# A nanobody against the helical face of a bacterial HEAT repeat protein

A tyrosine stands out from one helix of this target, a bacterial HEAT repeat domain-containing protein. Aliphatic side chains lie to one side of it, and asparagines and a glutamate lie nearby.

Target sequence: MVFNLLKNESASQRIQAVNYSEELSSPDSEIIEALINTLNSDKSTNVRLAAVYSLARFKTNNKVKNAFIETLNKQDDPMIQIVIINILVEMEEVKAVDELQDLLRNKDLNEQVKKQAEMGVEVLS

Starting nanobody: QVQLVESGGGLVQAGGSLRLSCAASGNISNINIVGWYRQTPGSQRELVATILSYNGNYAGNTNYVDSVKGRFTISGDNAKNTVYLQMSSLKPEDTAVYYCNLVDYGMTSFSKEFYWGQGTQVTVSS

A model of the two together, with the target as the first chain:
């Protein structure tokens, strides 16, 4: 059910699929991988936001931590960027520092994202 | 606490139009998604349309289920904290109870809080 709905052409149904995945108390690695793929590739910001929050539940999962680091410079929505930075700080993921510094090299960076990334570098270093 | 008050349902003939309203009140975080769900007896709720609110503004981040694209439009009024579903070219299969839903995306624990209205009946006669 979740895998098929995450591939649905309708973003509304993909949002529902992400929300249904949270009814699983111990989702297997295939569901986590599907949520990571959604985070990286879904064209709808609303679907990606839902995936971020679904994945954030797995605070000690290294695959999830790495996925948040790797997606940060691929996201083009400041809201998504700010949420991910805050998640990485809460997870104490020091490997994010290089990616945060790469993000800060963007001279057109949204001002609030810039502030959040600077805080992240300071806290994690 | 967030409270949602729905209005605008009713009986309409096929091909007609209705506008549903969902007025939100209470303490809402700076990231939330308002959606319209619909449900017929014996079926699961179907998410019909969504709109993102960020920093108190309803942005253009909207999504629709395929069966309503081109016929339904979700929009928001920032000053009234109200989301609308404009339904046009209504078909008998659009008959359902329509529910407003707000998903509040918390920033302290990165959790979601779901709020629901009581629902409003839409009936489309042939």
């Amino acid at each position: 059910m979740v895998f098929n709905l995450l591939k649905n052409e309708s973003a509304s149904q993909r949002i529902q699929a992400v929300n249904y995945s949270e009814e699983l108390s111990s989702p297997d690695s295939e569901i986590i991988e599907a949520l990571i793929n959604t985070l990286n590739s879904d064209k709808s910001t609303n679907v990606r936001l839902a995936a971020v929050y679904s994945l954030a539940r797995f605070k000690t999962n290294n695959k999830v931590k790495n996925a948040f680091i790797e997606t940060l410079n691929k996201q083009d929505d400041p809201m998504i960027q700010i949420v991910i930075i805050n998640i990485l700080v809460e997870m104490e993921e020091v490997k994010a520092v290089d990616e945060l510094q790469d993000l800060l090299r963007n001279k057109d960076l949204n001002e609030q994202v810039k502030k959040q990334a600077e805080m992240g570098v300071e806290v994690l270093s | 606490q967030v409270q949602l008050v729905e209005s605008g349902g009713g009986l309409v003939q096929a091909g007609g139009s209705l506008r549903l309203s969902c007025a939100a009140s209470g303490n809402i975080s700076n990231i939330n998604i308002v959606g319209w769900y619909r449900q017929t007896p014996g079926s699961q709720r179907e998410l019909v349309a969504t709109i993102l609110s960020y920093n108190g503004n309803y942005a253009g981040n909207t999504n629709y289920v395929d069966s309503v694209k081109g016929r339904f439009t979700i929009s928001g009024d920032n000053a009234k904290n109200t989301v609308y579903l404009q339904m046009s070219s209504l078909k008998p299969e659009d008959t359902a109870v329509y529910y407003c839903n707000l998903v509040d995306y918390g920033m302290t624990s990165f959790s979601k809080e779901f709020y629901w209205g009581q629902g409003t009946q839409v009936t489309v006669s042939s």

Numbering runs sequentially along each chain rather than following an antibody scheme. All structures and outcomes here were computed, and real binding may differ.

At the start, the binder's CDR3 lay against that tyrosine, target Y53. CDR1 and CDR2 met target N46, L49 and M79, while the framework ran along target E9 to Q16. Each mutant was made from, and compared with, the best design so far, called the reference.

## 1. I33E + Y105F

Binder I33, in CDR1, rested on target N46 and L49, and Y105, in CDR3, on L49 and Y53. Predicted binding was essentially unchanged, and the reference stayed. E33 hydrogen-bonded to N46, while binder N63 lost its bond to that residue, perhaps an even trade. F105 kept the tyrosine's packing, suggesting that the hydroxyl was dispensable.

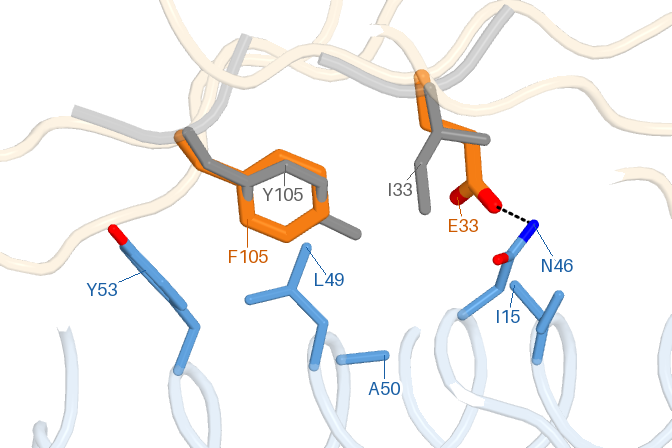
I33E + Y105F near target N46, L49 and Y53, with old side chains gray, new ones orange and target residues blue. Here and below, any dashes link polar atoms that lie close in one sampled model; the text counts only contacts that most of the models share.

## 2. I33V + T108R

Binder I33 lay against target N46 and L49, while T108, in CDR3, only grazed E90. The predicted effect was positive, and this mutant became the reference. V33 now only brushed its neighbours, and R108 formed no salt bridge with E90, so the contacts do not explain the gain.

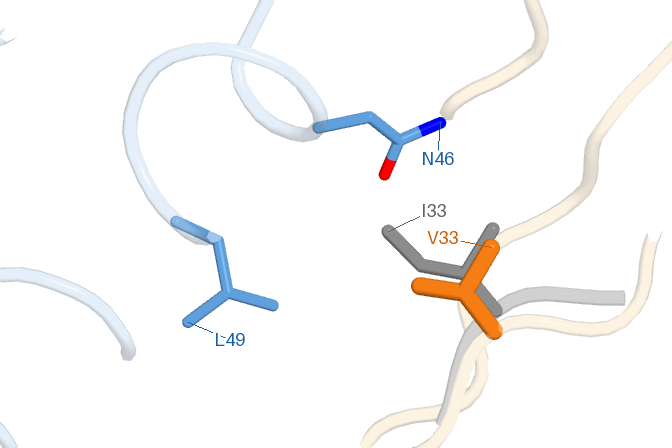
I33V beside target N46 and L49.

## 3. Y54I + K112D

Binder Y54, in CDR2, leaned on target M79. Binder K112, in CDR3, hydrogen-bonded to N19, formed a salt bridge with E22 and lay against Y53. The mutant scored far below the reference. It docked differently, with I54 on target I82 and Q112, and D112 hardly reaching Y53. A short, acidic side chain is a poor partner for E22, which probably contributed, although Y54I may share the blame.

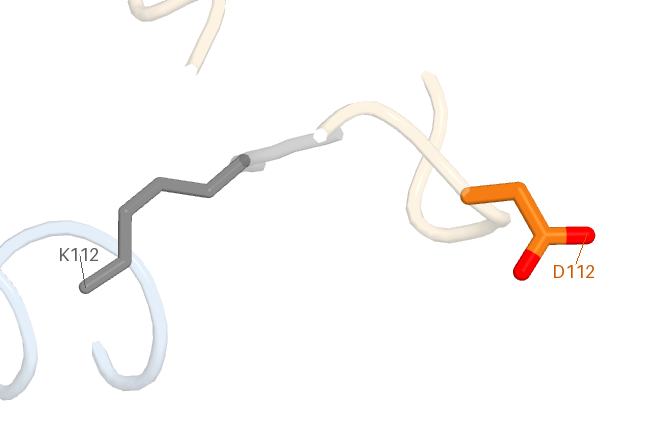
K112D, with the old binder laid onto the new pose and no target residue close enough to draw.

## 4. V33N + Y105I

Binder V33 lightly touched target N46 and L49. Y105 by now covered L49, A50 and Y53, with a backbone hydrogen bond to Y53. Predicted binding was sharply reduced, and no reliable pose emerged. Since a polar residue at 33 and phenylalanine at 105 had been tolerated, losing the flat ring seems the likelier cause.

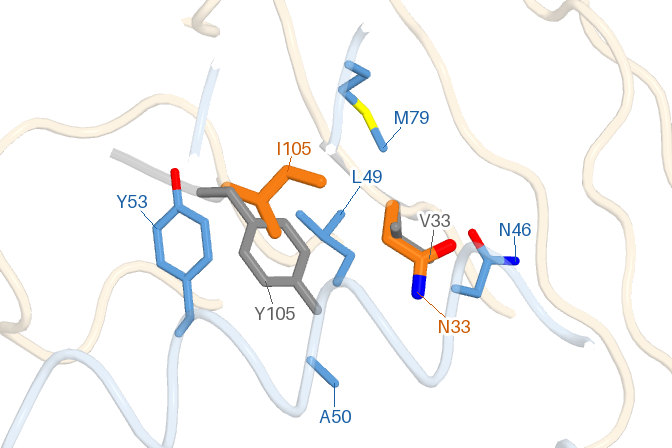
V33N + Y105I laid onto the earlier pose, near target N46, L49, A50 and Y53.

## 5. G106P + S109Q

In CDR3, binder G106 made a backbone hydrogen bond to target Y53, and S109 just reached K59. Predicted binding improved, and both edits were carried forward. P106 kept the bond to Y53, Q109 made backbone hydrogen bonds to K59 and E90, and binder M107 gained contact with I82. Proline restricts a backbone that glycine leaves flexible, so the loop may have been held in a better shape, but neither edit was tested alone.

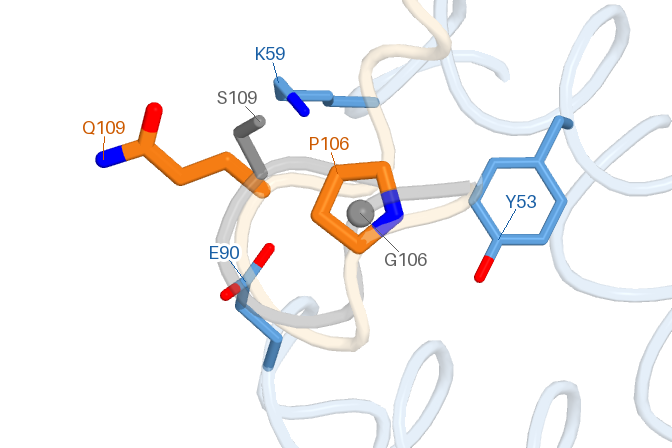
G106P + S109Q with target Y53, K59 and E90.

## 6. Y54H + F114L

Binder Y54 sat on target M79, and F114, in CDR3, on N19. This mutant was expected to be a weaker binder and was set aside. H54 still met M79, but L114 found no stable partner. Binder Y105 also lost its packing on A50, and K112 on Y53. The ring at 114 may have helped seat CDR3, though the more polar histidine could also have suited M79 less well.

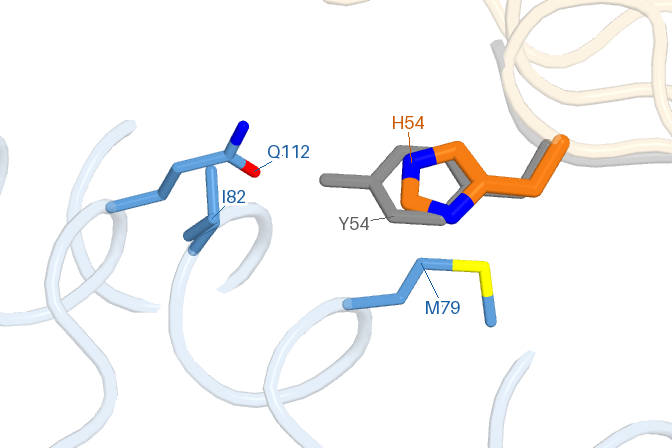
Y54H near target M79, I82 and Q112.

## 7. F110Q + F114Y

Binder F110, in CDR3, nestled among target Y53, V83, N86, I87 and E90, while F114 lay on N19. The predicted effect was strongly negative. Q110 retained only Y53 and I87, binder M107 left V83, and Q109 lost its bond to K59. New hydrogen bonds, from Y114 to N19 and E22 and from binder Y54 to target Q112, did not compensate. Glutamine probably filled this partly hydrophobic hollow less well than a phenyl ring.

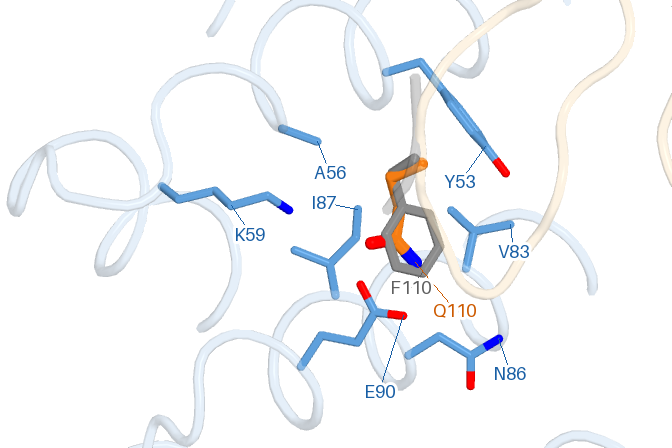
F110Q among target Y53, V83, N86, I87 and E90.

## 8. Y54F + K112D

Binder Y54 contacted target M79, and K112 engaged N19, E22 and Y53. Predicted binding fell steeply, and the binder could not be placed with confidence. Phenylalanine removes only a hydroxyl, so this second large loss with K112D points toward the charge reversal beside E22.

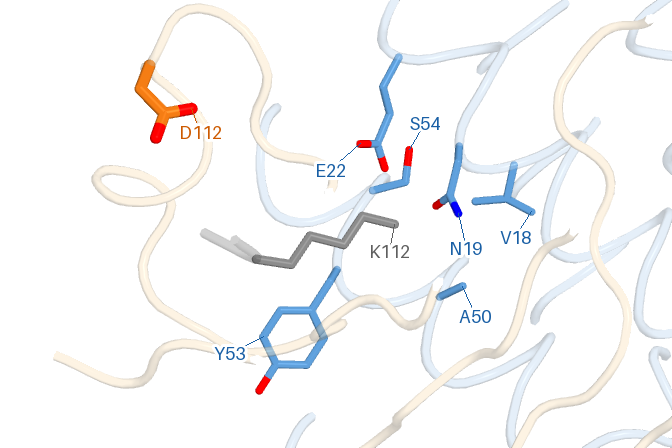
K112D laid onto the earlier pose, near target N19, E22 and Y53.

## 9. Y105W + Q109F

Binder Y105 lay across target L49, A50 and Y53, and the backbone of Q109 bonded to K59 and E90. The mutant scored far below the reference and gave no trustworthy pose. Tryptophan may have been too large for the space, or phenylalanine ill suited to the charged surroundings of 109.

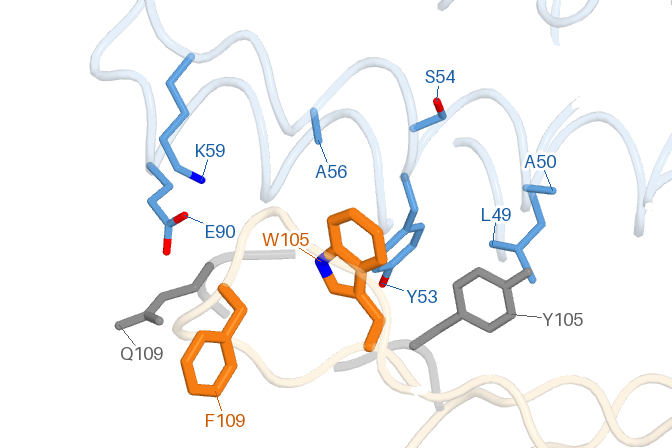
Y105W + Q109F laid onto the earlier pose, near target L49, Y53, K59 and E90.

## 10. L52I + S111A

Binder L52, in CDR2, packed against target M79, and S111, in CDR3, skimmed Y53. The predicted effect was about neutral, so neither edit was kept. I52 held M79 and added T45 and N46, while A111 made no lasting contact and binder Y105 lost A50. The swap at 52 preserved size and hydrophobicity, and the serine had apparently contributed little.

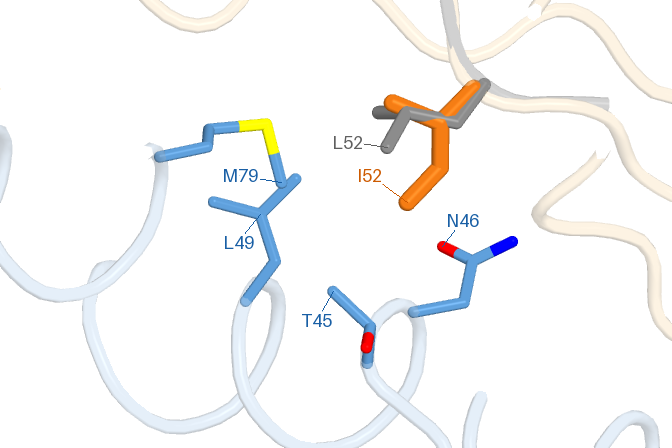
L52I with target T45, N46 and M79.

## 11. L52D + S111R

Again the edits replaced binder L52, on target M79, and S111, at the edge of Y53. A much weaker binder was predicted. D52 still touched M79 but sat near target D77, and R111 scarcely met Y53. Some contacts appeared elsewhere, but binder I31 left L49, and framework L47 lost I15 and its bond to Q16. Repulsion between the aspartates plausibly unsettled the interface.

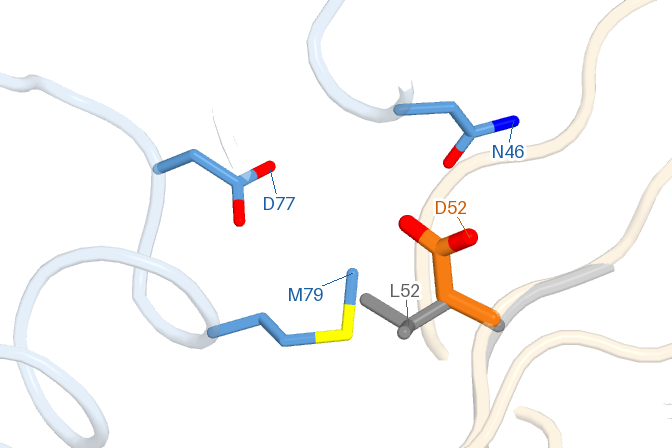
L52D near target D77 and M79, with the old binder laid onto the new pose.

## 12. I31F + K112Y

Binder I31, in CDR1, bridged target L49 and M79, and K112 held N19, E22 and Y53. Predicted binding was greatly reduced, with no dependable pose. Tyrosine cannot replace the salt bridge to E22, and a ring at 31 may have crowded its neighbours. Either could account for the loss.

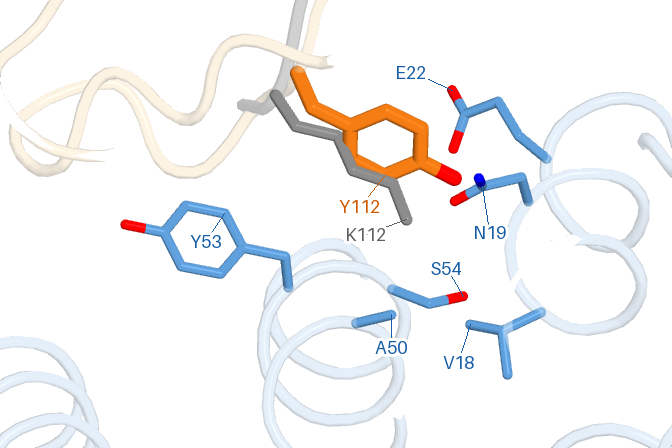
K112Y near target N19, E22 and Y53.

## 13. I31W + F110Y

Binder I31 touched target L49 and M79, and F110 filled the hollow between Y53 and I87. The predicted effect was heavily negative, and the docking was uncertain. Both edits added bulk at packed positions, so crowding is a reasonable guess, but the added hydroxyl at 110 cannot be judged separately.

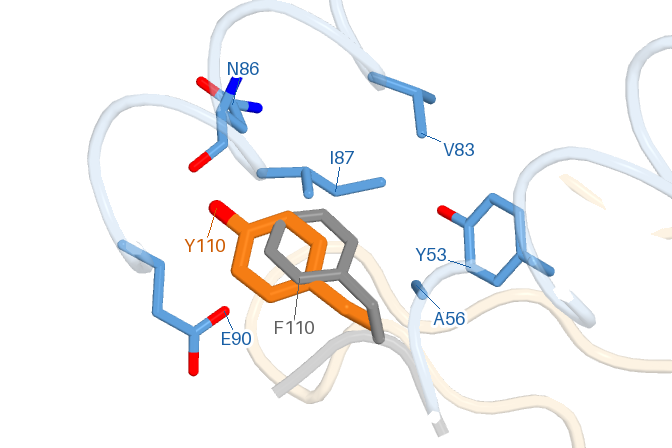
F110Y among target Y53, V83, N86, I87 and E90.

## 14. Y105I + F110R

The rings of binder Y105 and F110 both met target Y53, with Y105 also on L49 and F110 on V83 and I87. This mutant fell far below the reference in predicted binding and had no credible pose. Losing both rings probably stripped much of the packing around Y53, and any attraction between arginine and target E90 was evidently insufficient.

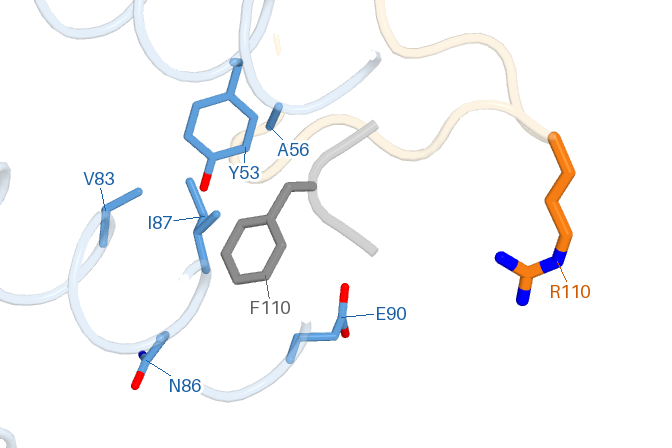
F110R laid onto the earlier pose, near target Y53, V83, I87 and E90.

## 15. I31L + Y54P

Binder I31 and Y54 shared target M79, with I31 also on L49. The mutant was expected to bind far more weakly, and its position on the target was unresolved. Proline removes the ring and may have distorted CDR2, though even the milder change at 31 cannot be cleared.

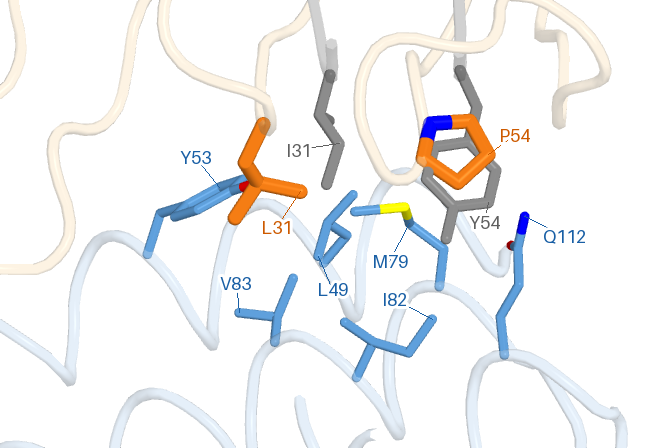
I31L + Y54P near target L49, M79 and I82.

## 16. V33H + V103T

Binder V33 made only glancing contact with target N46 and L49, and V103, in CDR3, had no consistent partner. Predicted binding improved, making this mutant the reference. H33 packed on both residues and hydrogen-bonded to N46, while binder T50 gave up its bond to N46. Binder Y64 gained a backbone bond to S10, and M107 reached N86. Histidine seems suited to this mixed polar and aliphatic spot, but T103, though still without steady contact, may have helped indirectly.

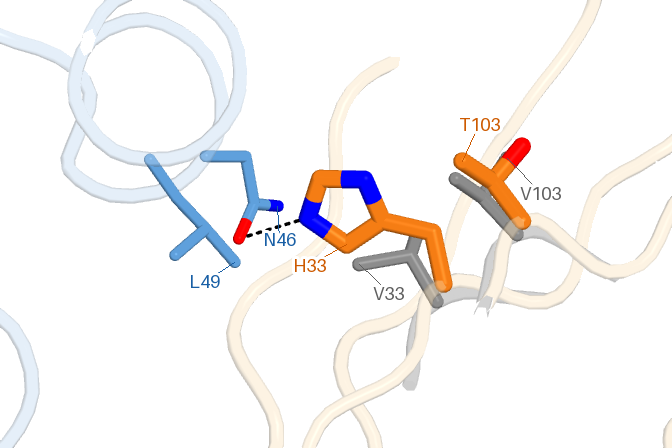
V33H + V103T, with target N46 and L49.

## What this target wants

The best design came from mutant 16 and carried I33H + V103T + G106P + T108R + S109Q relative to the start. It was predicted to be a far stronger binder than the starting nanobody, with a confidently modelled interface.

Final sequence: QVQLVESGGGLVQAGGSLRLSCAASGNISNINHVGWYRQTPGSQRELVATILSYNGNYAGNTNYVDSVKGRFTISGDNAKNTVYLQMSSLKPEDTAVYYCNLTDYPMRQFSKEFYWGQGTQVTVSS

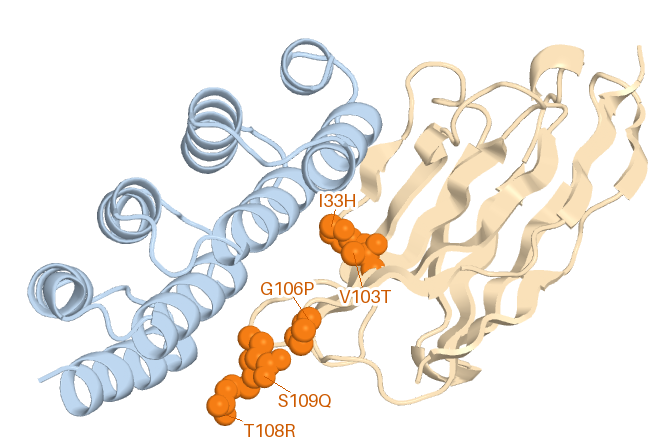
The final complex, with the target pale blue, the binder pale orange and side chains that differ from the start as orange spheres.

Because the edits came in pairs, preferences at single positions remain inferences. The predictions favored a CDR3 wrapped around target Y53, with tyrosine or phenylalanine at binder 105, phenylalanine at 110 against I87, and lysine at 112 to meet N19 and E22. Proline at 106 with glutamine at 109 suited this loop, alongside M107 on target I82 and V83 and F114 on N19.

Around target M79, the predictions favored keeping binder I31 and Y54, with leucine or isoleucine at 52. Position 33 accepted varied side chains, and the best design used histidine to combine packing with a bond to N46. The unedited framework supplied further contacts along target S10 to Q16 and at S44 and N46.

The predictions argued against acidic residues at binder 112 or 52, near target E22 and D77, against giving up the rings at 105 and 110, and, less certainly, against bulky aromatics at 31 or tryptophan at 105.